# Single changes in a minibinder against a lipocalin-like protein

The target was a lipocalin-like domain-containing protein from an Armatimonadota bacterium.

Target sequence: MSSESSHSVAGGWLGAYYFESRTRTPVRFEASFARLTDAEGNGERFGGSILDDEGGSGSAVVSHGVQQGNFVRFVKVPNPPAPGLFPANYVGTLSEDGRVITGHWKITLGESRRSRAREIVGTWEARRLWHADESETGQEAEAERELTTVG

Starting binder sequence: MKVEVREENGQKVFIITYKKSDTVEELEKGFQEFIRLVLEAFPNVPKQSINSMRHFFKQDVEPDPKGLDLFLAVIEQFLMGLGAKLVDIVEN

Co-folded model of the target and the binder:
């Protein structure tokens, strides 16, 4: 496992997102990120899947995921696509210990006869449930210890 | 808020008429009628699409009826995804 200045975003995450104007009910989600290795072995890019709780998009895929140090960005794309489910741009910052991401999201609605393009914005946070680090498959005890420190 | 559906050249046109003085309760009743008419015209709309629209209403309109303007933009994009059209009319 890499223990230096930045941790891979790869792994499992439990999070929530919030609309900018509201504090009523967050949409909770579970995400799994996986490193994508290109032909040159560059692991900066990632993919994944997201499952929203009620009120969200349901199932979604991670598109155009990029991690540079502690910064992450991706597009959350509803899958399957459907009317009223919108792709959202996510940006975030990974904590130094690699256990938390916080950030912002944005949906850009297209221009219409009625108005110019509009944006719906909000915030998000996620706590890591597990690392995709394959240091050892028999490290369930250490993984449990890590999970018990997540609040 | 009132909702009706017409057809023009094979395309469904949803007409939403509302007042700036409409209360959240009045807007919610209109939104429920909107959903009913959507399902009548497009019975195969995925459940997640309907849930998403309800969530946007809860986030944009329930806290403040003035949020209806943003929500109408969401409705327009939703209807365009169904091949339909929105016409909104504000009354005094």
């Amino acid at each position: 496992m890499s223990s230096e200045s930045s941790h891979s975003v790869a792994g499992g995450w439990l999070g929530a997102y919030y609309f900018e104007s509201r504090t009523r009910t967050p949409v909770r989600f579970e995400a799994s990120f996986a490193r994508l290795t290109d032909a040159e072995g560059n692991g900066e890019r990632f993919g994944g899947s997201i499952l929203d709780d009620e009120g969200g998009s349901g199932s979604a895929v991670v598109s155009h995921g990029v991690q540079q140090g502690n910064f992450v960005r991706f597009v959350k794309v509803p899958n399957p696509p459907a009317p009223g489910l919108f792709p959202a741009n996510y940006v975030g910052t990974l904590s130094e210990d690699g256990r938390v991401i916080t950030g912002h999201w944005k949906i850009t609605l297209g221009e219409s006869r009625r108005s110019r393009a509009r944006e719906i914005v909000g915030t998000w946070e996620a706590r890591r449930l597990w690392h995709a680090d394959e240091s050892e498959t028999g490290q369930e005890a250490e993984a449990e210890r890590e999970l018990t420190t997540v609040g | 808020m009132k909702v009706e559906v017409r057809e023009e050249n094979g395309q469904k046109v949803f007409i939403i008429t509302y007042k700036k003085s409409d209360t959240v309760e009045e807007l919610e009743k209109g939104f429920q009628e909107f959903i009913r008419l959507v399902l009548e015209a497009f019975p195969n709309v995925p459940k997640q699409s309907i849930n998403s629209m309800r969530h946007f209403f809860k986030q944009d309109v329930e806290p403040d009826p003035k949020g209806l303007d943003l929500f109408l933009a969401v409705i327009e994009q939703f209807l365009m995804g169904l091949g339909a059209k929105l016409v909104d009319i504000v009354e005094n």

All structures and outcomes here were computed by comparing modelled interfaces, and none was measured.

1. With S49→T in the binder's second helix, predicted affinity fell sharply. S49 had hydrogen-bonded to the backbone of target P83, whereas the mutant could not be placed reliably on the target. Threonine keeps the hydroxyl, so its extra methyl group may have crowded the site or strained the helix. The starting design remained the incumbent.

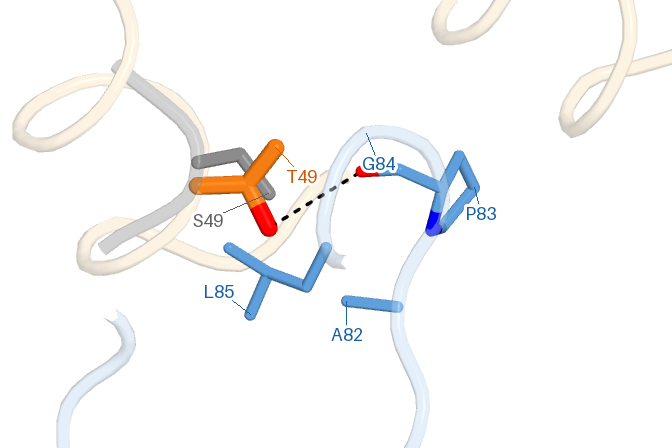
S49→T near target P83 and G84, with the old side chain gray, the new one orange and target residues blue. The close-ups each come from a single predicted structure, whose polar contacts are dashed; only those that persist from model to model count as bonds in the text.

2. F56→V, also in helix 2, ranked lower and was dropped. F56 had rested against target F19, F86 and I120, but valine made no consistent contact, and binder H55 and Q59 lost touch with F19 too. Valine was probably too short to reach this hydrophobic patch.

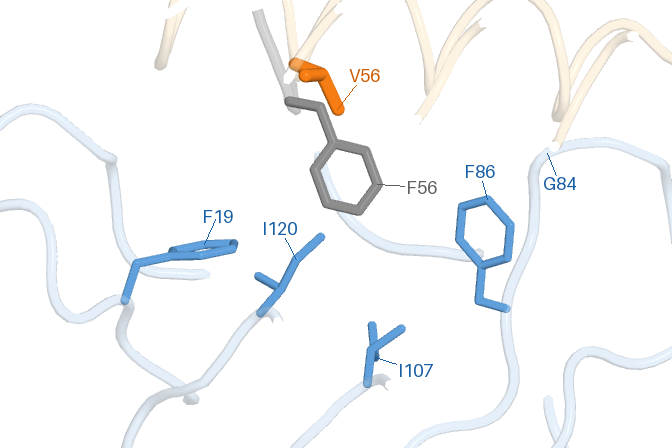
F56→V with target F19, F86, I107 and I120.

3. The helix 3 mutant F78→S underperformed in silico. The phenylalanine had covered target P83 and G84, while serine only grazed that loop. A small polar side chain presumably could not replace the ring's broad nonpolar surface, and F78 stayed.

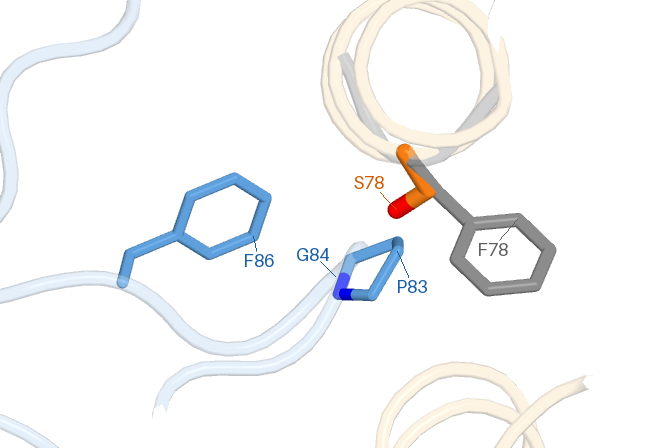
F78→S beside target P83, G84 and F86.

4. S52→N in helix 2 was predicted to bind more tightly. Asparagine kept serine's hydrogen bond to the backbone of target G84 and also leaned against target L85. The binder settled differently: its D60 and L70 formed a salt bridge and a backbone hydrogen bond, respectively, with target R118, while its D69 and L72 let go of target R114. The gain may reflect both the longer polar side chain and this repositioning. The mutant became the incumbent.

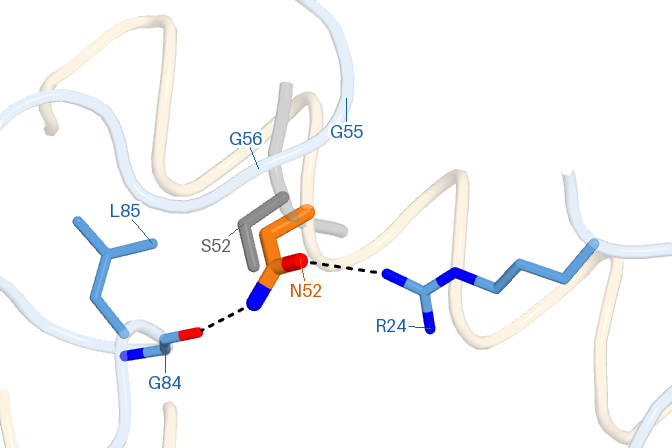
S52→N among target G55, G56, G84 and L85.

5. L82→I in helix 3 left predicted affinity about level. Both isomers touched target P83, suggesting that this nonpolar contact tolerates either shape, although binder F56 lost contact with target F86. The incumbent kept L82.

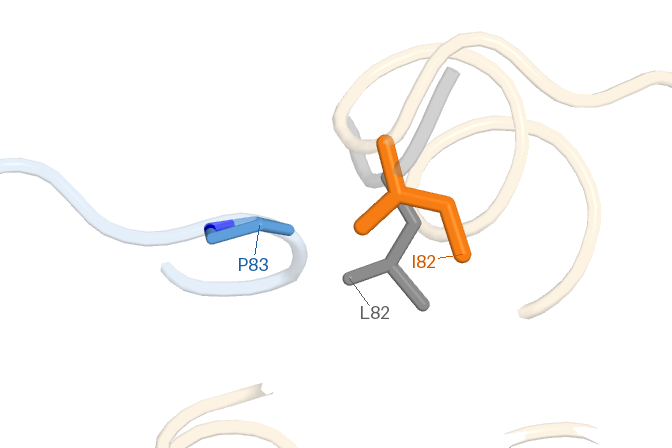
L82→I next to target P83.

6. For N52→G, the predicted effect was strongly negative. Asparagine had engaged target G84 and L85, and with glycine no dependable binding arrangement emerged. Glycine has no side chain to make those contacts and also tends to loosen helices, so either loss could have mattered. N52 was retained.

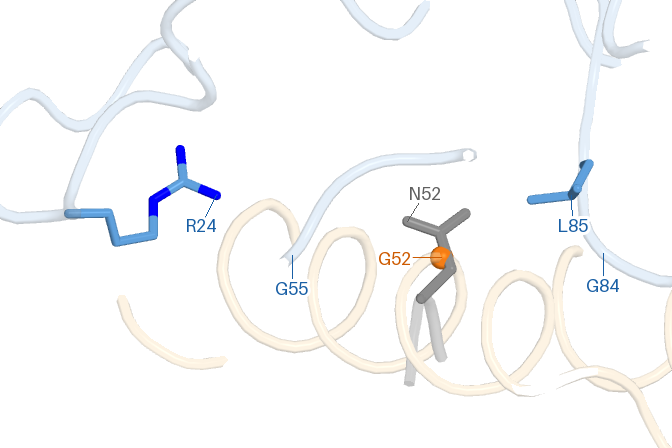
N52→G with target G55, G84 and L85.

7. F71→M in helix 3 ranked much lower and was discarded. F71 had only brushed target R118, and methionine had no lasting contact with the target. Binder D60 and L70, however, both lost their bonds to R118. The ring may have mattered indirectly, by supporting the binder's fold and positioning its neighbors.

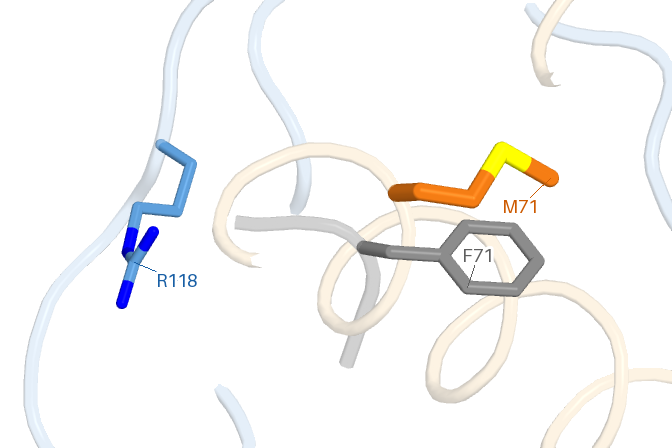
F71→M near target R118.

8. L70→F, one position earlier, was predicted to bind far more weakly. L70 had lain along target R118 and hydrogen-bonded to it through its own backbone, but the mutant's placement was uncertain. A larger, rigid ring may not have fitted so close to the arginine. The incumbent stood.

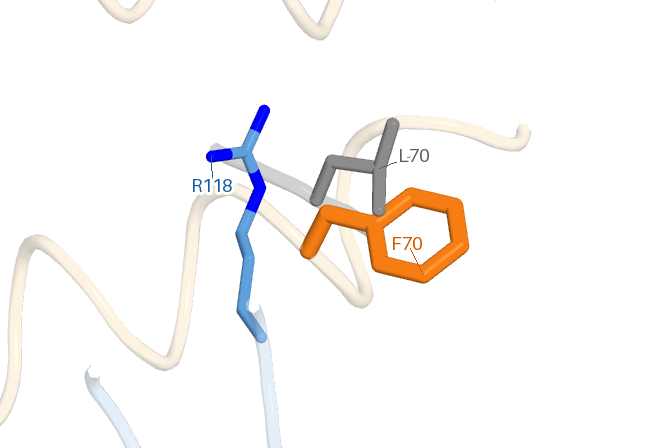
L70→F beside target R118.

9. Q48→R in helix 2 underperformed by a wide margin in silico. Glutamine had touched target S57 and L85. Arginine kept the L85 contact and hydrogen-bonded to the backbone of target S57, S59 and P80. Elsewhere, binder D69 gained salt bridges to target R114 and R118, while binder D60 and L70 lost their bonds to R118. These exchanges do not readily explain so large a drop, but they show that new hydrogen bonds need not improve a design. Q48 stayed.

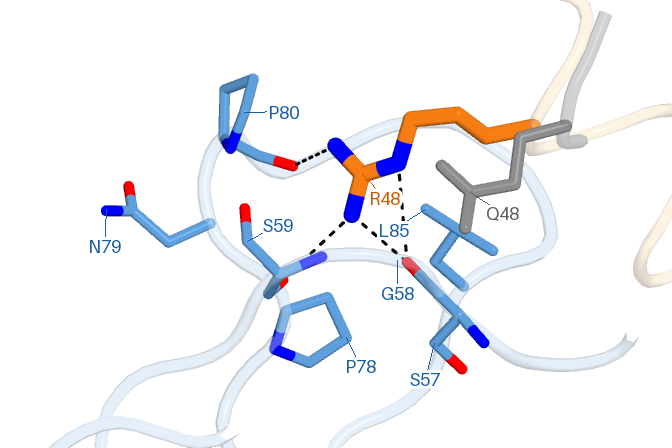
Q48→R among target S57, S59, P80 and L85.

10. Predicted affinity fell with D60→H in helix 2, and the change was not kept. Aspartate's salt bridge to target R118 gave way to a histidine contact with target F19, and binder L70 lost its backbone bond to R118. The fairly polar histidine ring apparently offered too little in return.

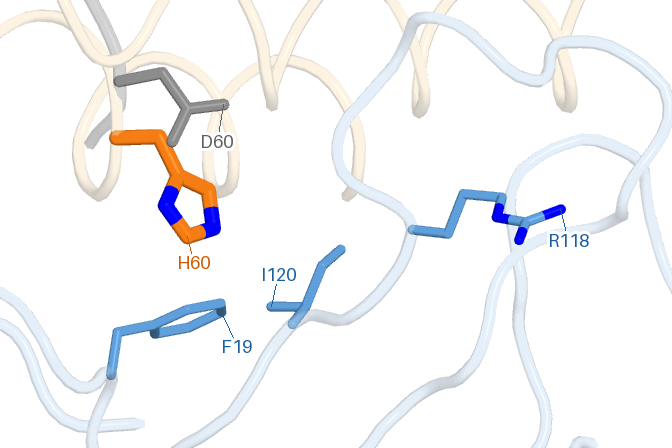
D60→H with target F19, R118 and I120.

11. N52→Y ranked below the incumbent and was set aside. Tyrosine spread across target F19, G56, L85 and F86 but gave up the hydrogen bond to target G84. The binder moved, separating its F56 from F86 and breaking the bonds from its D60 and L70 to target R118. Together with serine, asparagine and glycine, this suggested that position 52 suits a compact side chain able to bond to G84.

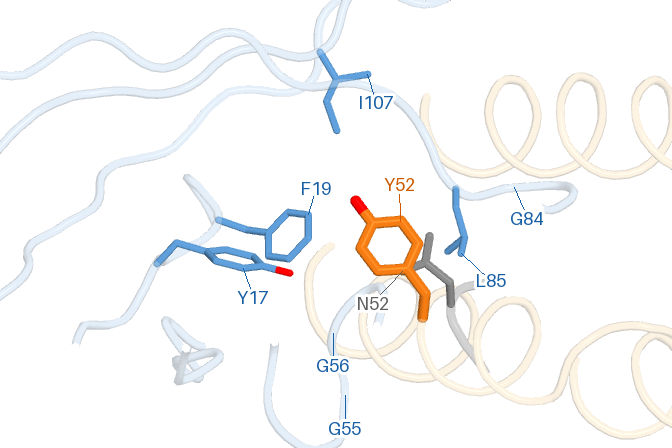
N52→Y among target F19, G56, G84 and L85.

12. L72→Q in helix 3 had a large negative predicted effect. In the incumbent, leucine lay against target R116, whereas glutamine touched target R114. That swap alone hardly accounts for the result, though leucine may better suit the nonpolar stem of an arginine or the binder's own packing. L72 was kept.

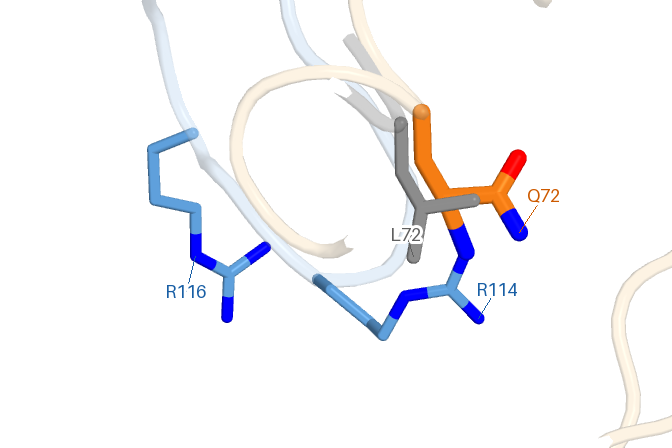
L72→Q near target R114 and R116.

13. D60→L outperformed the incumbent in silico. Leucine gave up the salt bridge to target R118 and nestled against target F19 and I120. As the binder adjusted, its D69 paired with R118, its L70 reached I120 while losing the backbone bond to R118, and its E76 hydrogen-bonded to target S112. Histidine had also touched F19 but not I120, so a fully nonpolar side chain spanning both seems the better match. This mutant, carrying N52 and L60, became the incumbent.

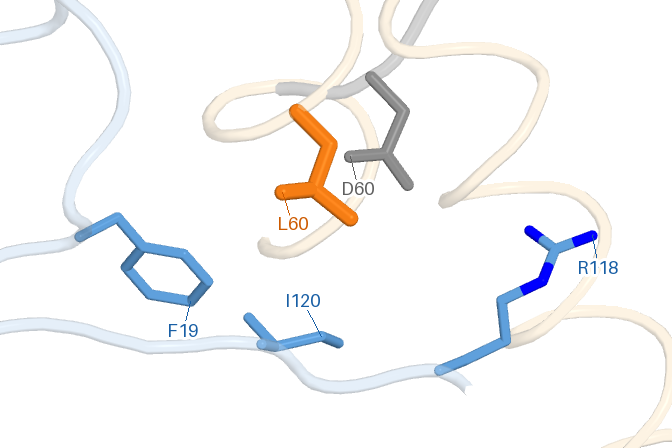
D60→L with target F19, R118 and I120.

14. F56→L ranked about the same as the incumbent, which kept F56. Phenylalanine had touched target F19, F86, I107 and I120, while leucine held only F19 and F86. Given the earlier result with valine, reaching these aromatic residues may matter more than having a ring, although valine was tested before N52 and L60 were in place.

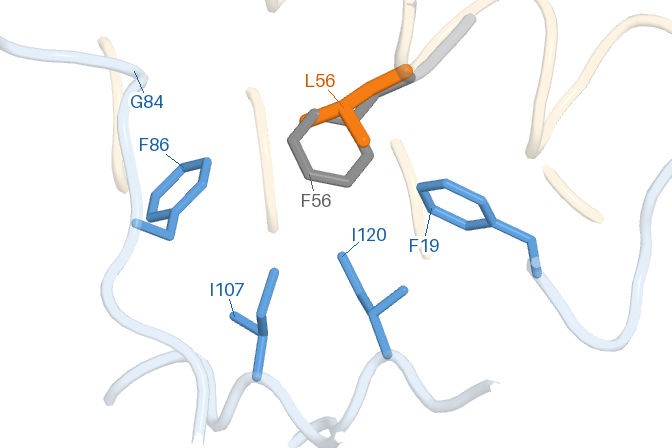
F56→L among target F19, F86, I107 and I120.

15. With E76→L in helix 3, predicted affinity dropped steeply. Glutamate had hydrogen-bonded to target S112 and lain against target R114, while leucine scarcely reached S112. An acidic side chain probably suits this polar, arginine-rich loop better. A close approach between positively charged binder K85 and target R113 disappeared, but that did not rescue the mutant, and E76 stayed.

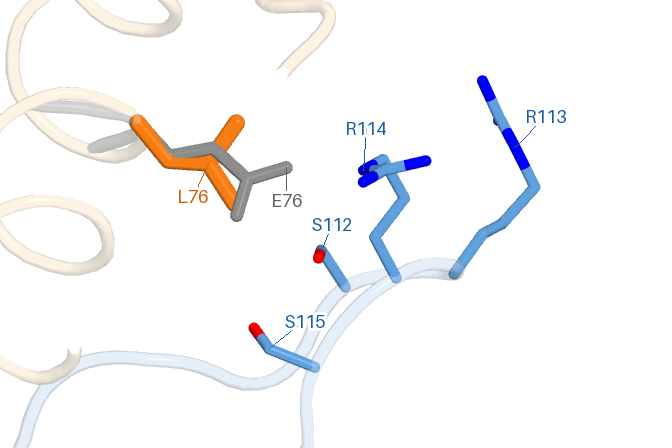
E76→L beside target S112, R113 and R114.

16. Q59→S in helix 2 had an essentially neutral predicted effect. Both side chains touched target F19. Glutamine's hydrogen bond to the backbone of target T25 was replaced by one from the serine's backbone to target S21. Binder N52 also switched its hydrogen bond from target G84 to target G55, suggesting that this region allows alternative polar pairings. The incumbent was unchanged.

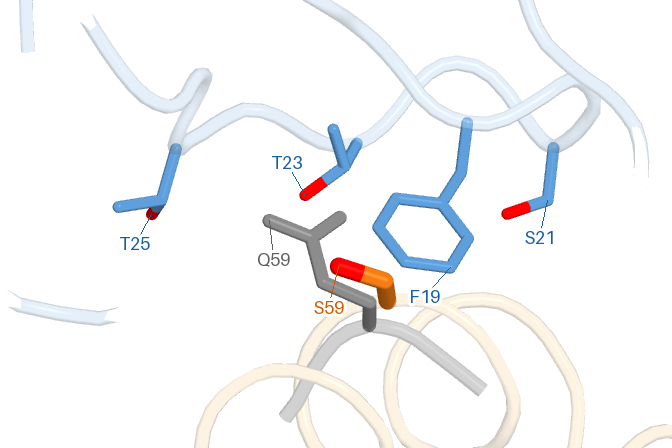
Q59→S with target F19, S21, T23 and T25.

17. V74→Y in helix 3 was predicted to bind about as tightly as the incumbent. Tyrosine kept valine's contact with target F86 and added packing and a hydrogen bond at target G84. Binder F56 meanwhile lost contact with F86, which may have offset the gain. V74 was retained.

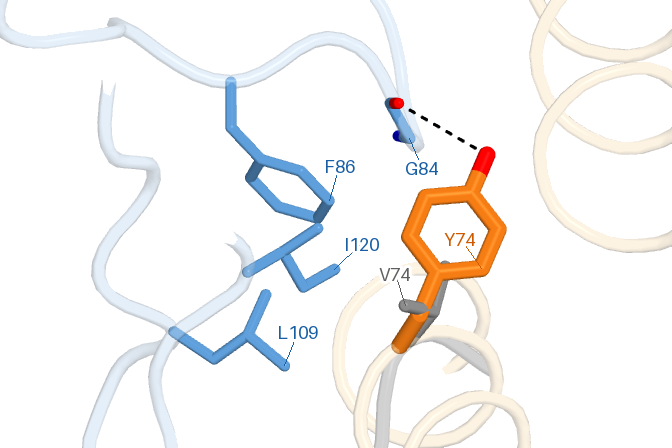
V74→Y near target G84, F86 and L109.

The best design was mutant 13, carrying S52→N/D60→L. It ranked far above the starting design, and its interface was predicted with confidence.

Final binder sequence: MKVEVREENGQKVFIITYKKSDTVEELEKGFQEFIRLVLEAFPNVPKQSINNMRHFFKQLVEPDPKGLDLFLAVIEQFLMGLGAKLVDIVEN

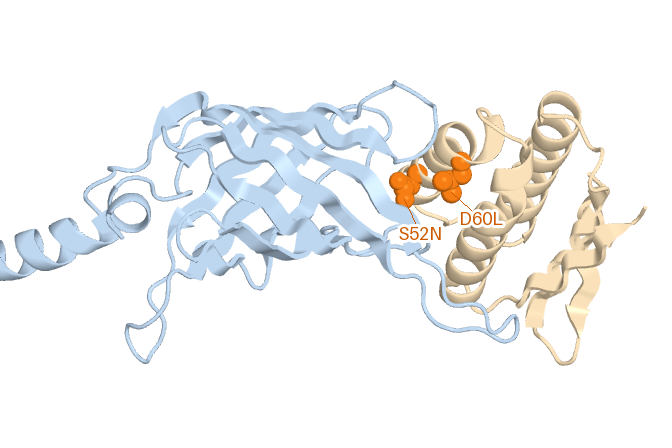
The final complex, with the target pale blue, the binder pale orange and the changed side chains, N52 and L60, as orange spheres.

The predictions favor a binder that covers the target's hydrophobic patch of F19, F86, I107 and I120 with nonpolar side chains of sufficient reach: phenylalanine or leucine at binder position 56 and leucine at 60, alongside L70 and V74. At the target's P83–L85 loop, they favor serine at 49 and asparagine at 52 for backbone hydrogen bonds, with F78 and leucine or isoleucine at 82 against the proline. Near the target's arginine-rich loop, they favor keeping E76 for its bond to S112. Binder D69 and D88 supplied salt bridges there, and binder H55 and Q77 made further contacts at the interface, but none of these was varied.

The predictions also favor keeping Q48, F71 and L72, whose importance was not evident from their own contacts, while positions 59 and 74 tolerated the alternatives tried. They argue against shrinking 56 to valine or 78 to serine, adding bulk at 49 or 70, and placing glycine or tyrosine at 52, histidine at 60 or leucine at 76.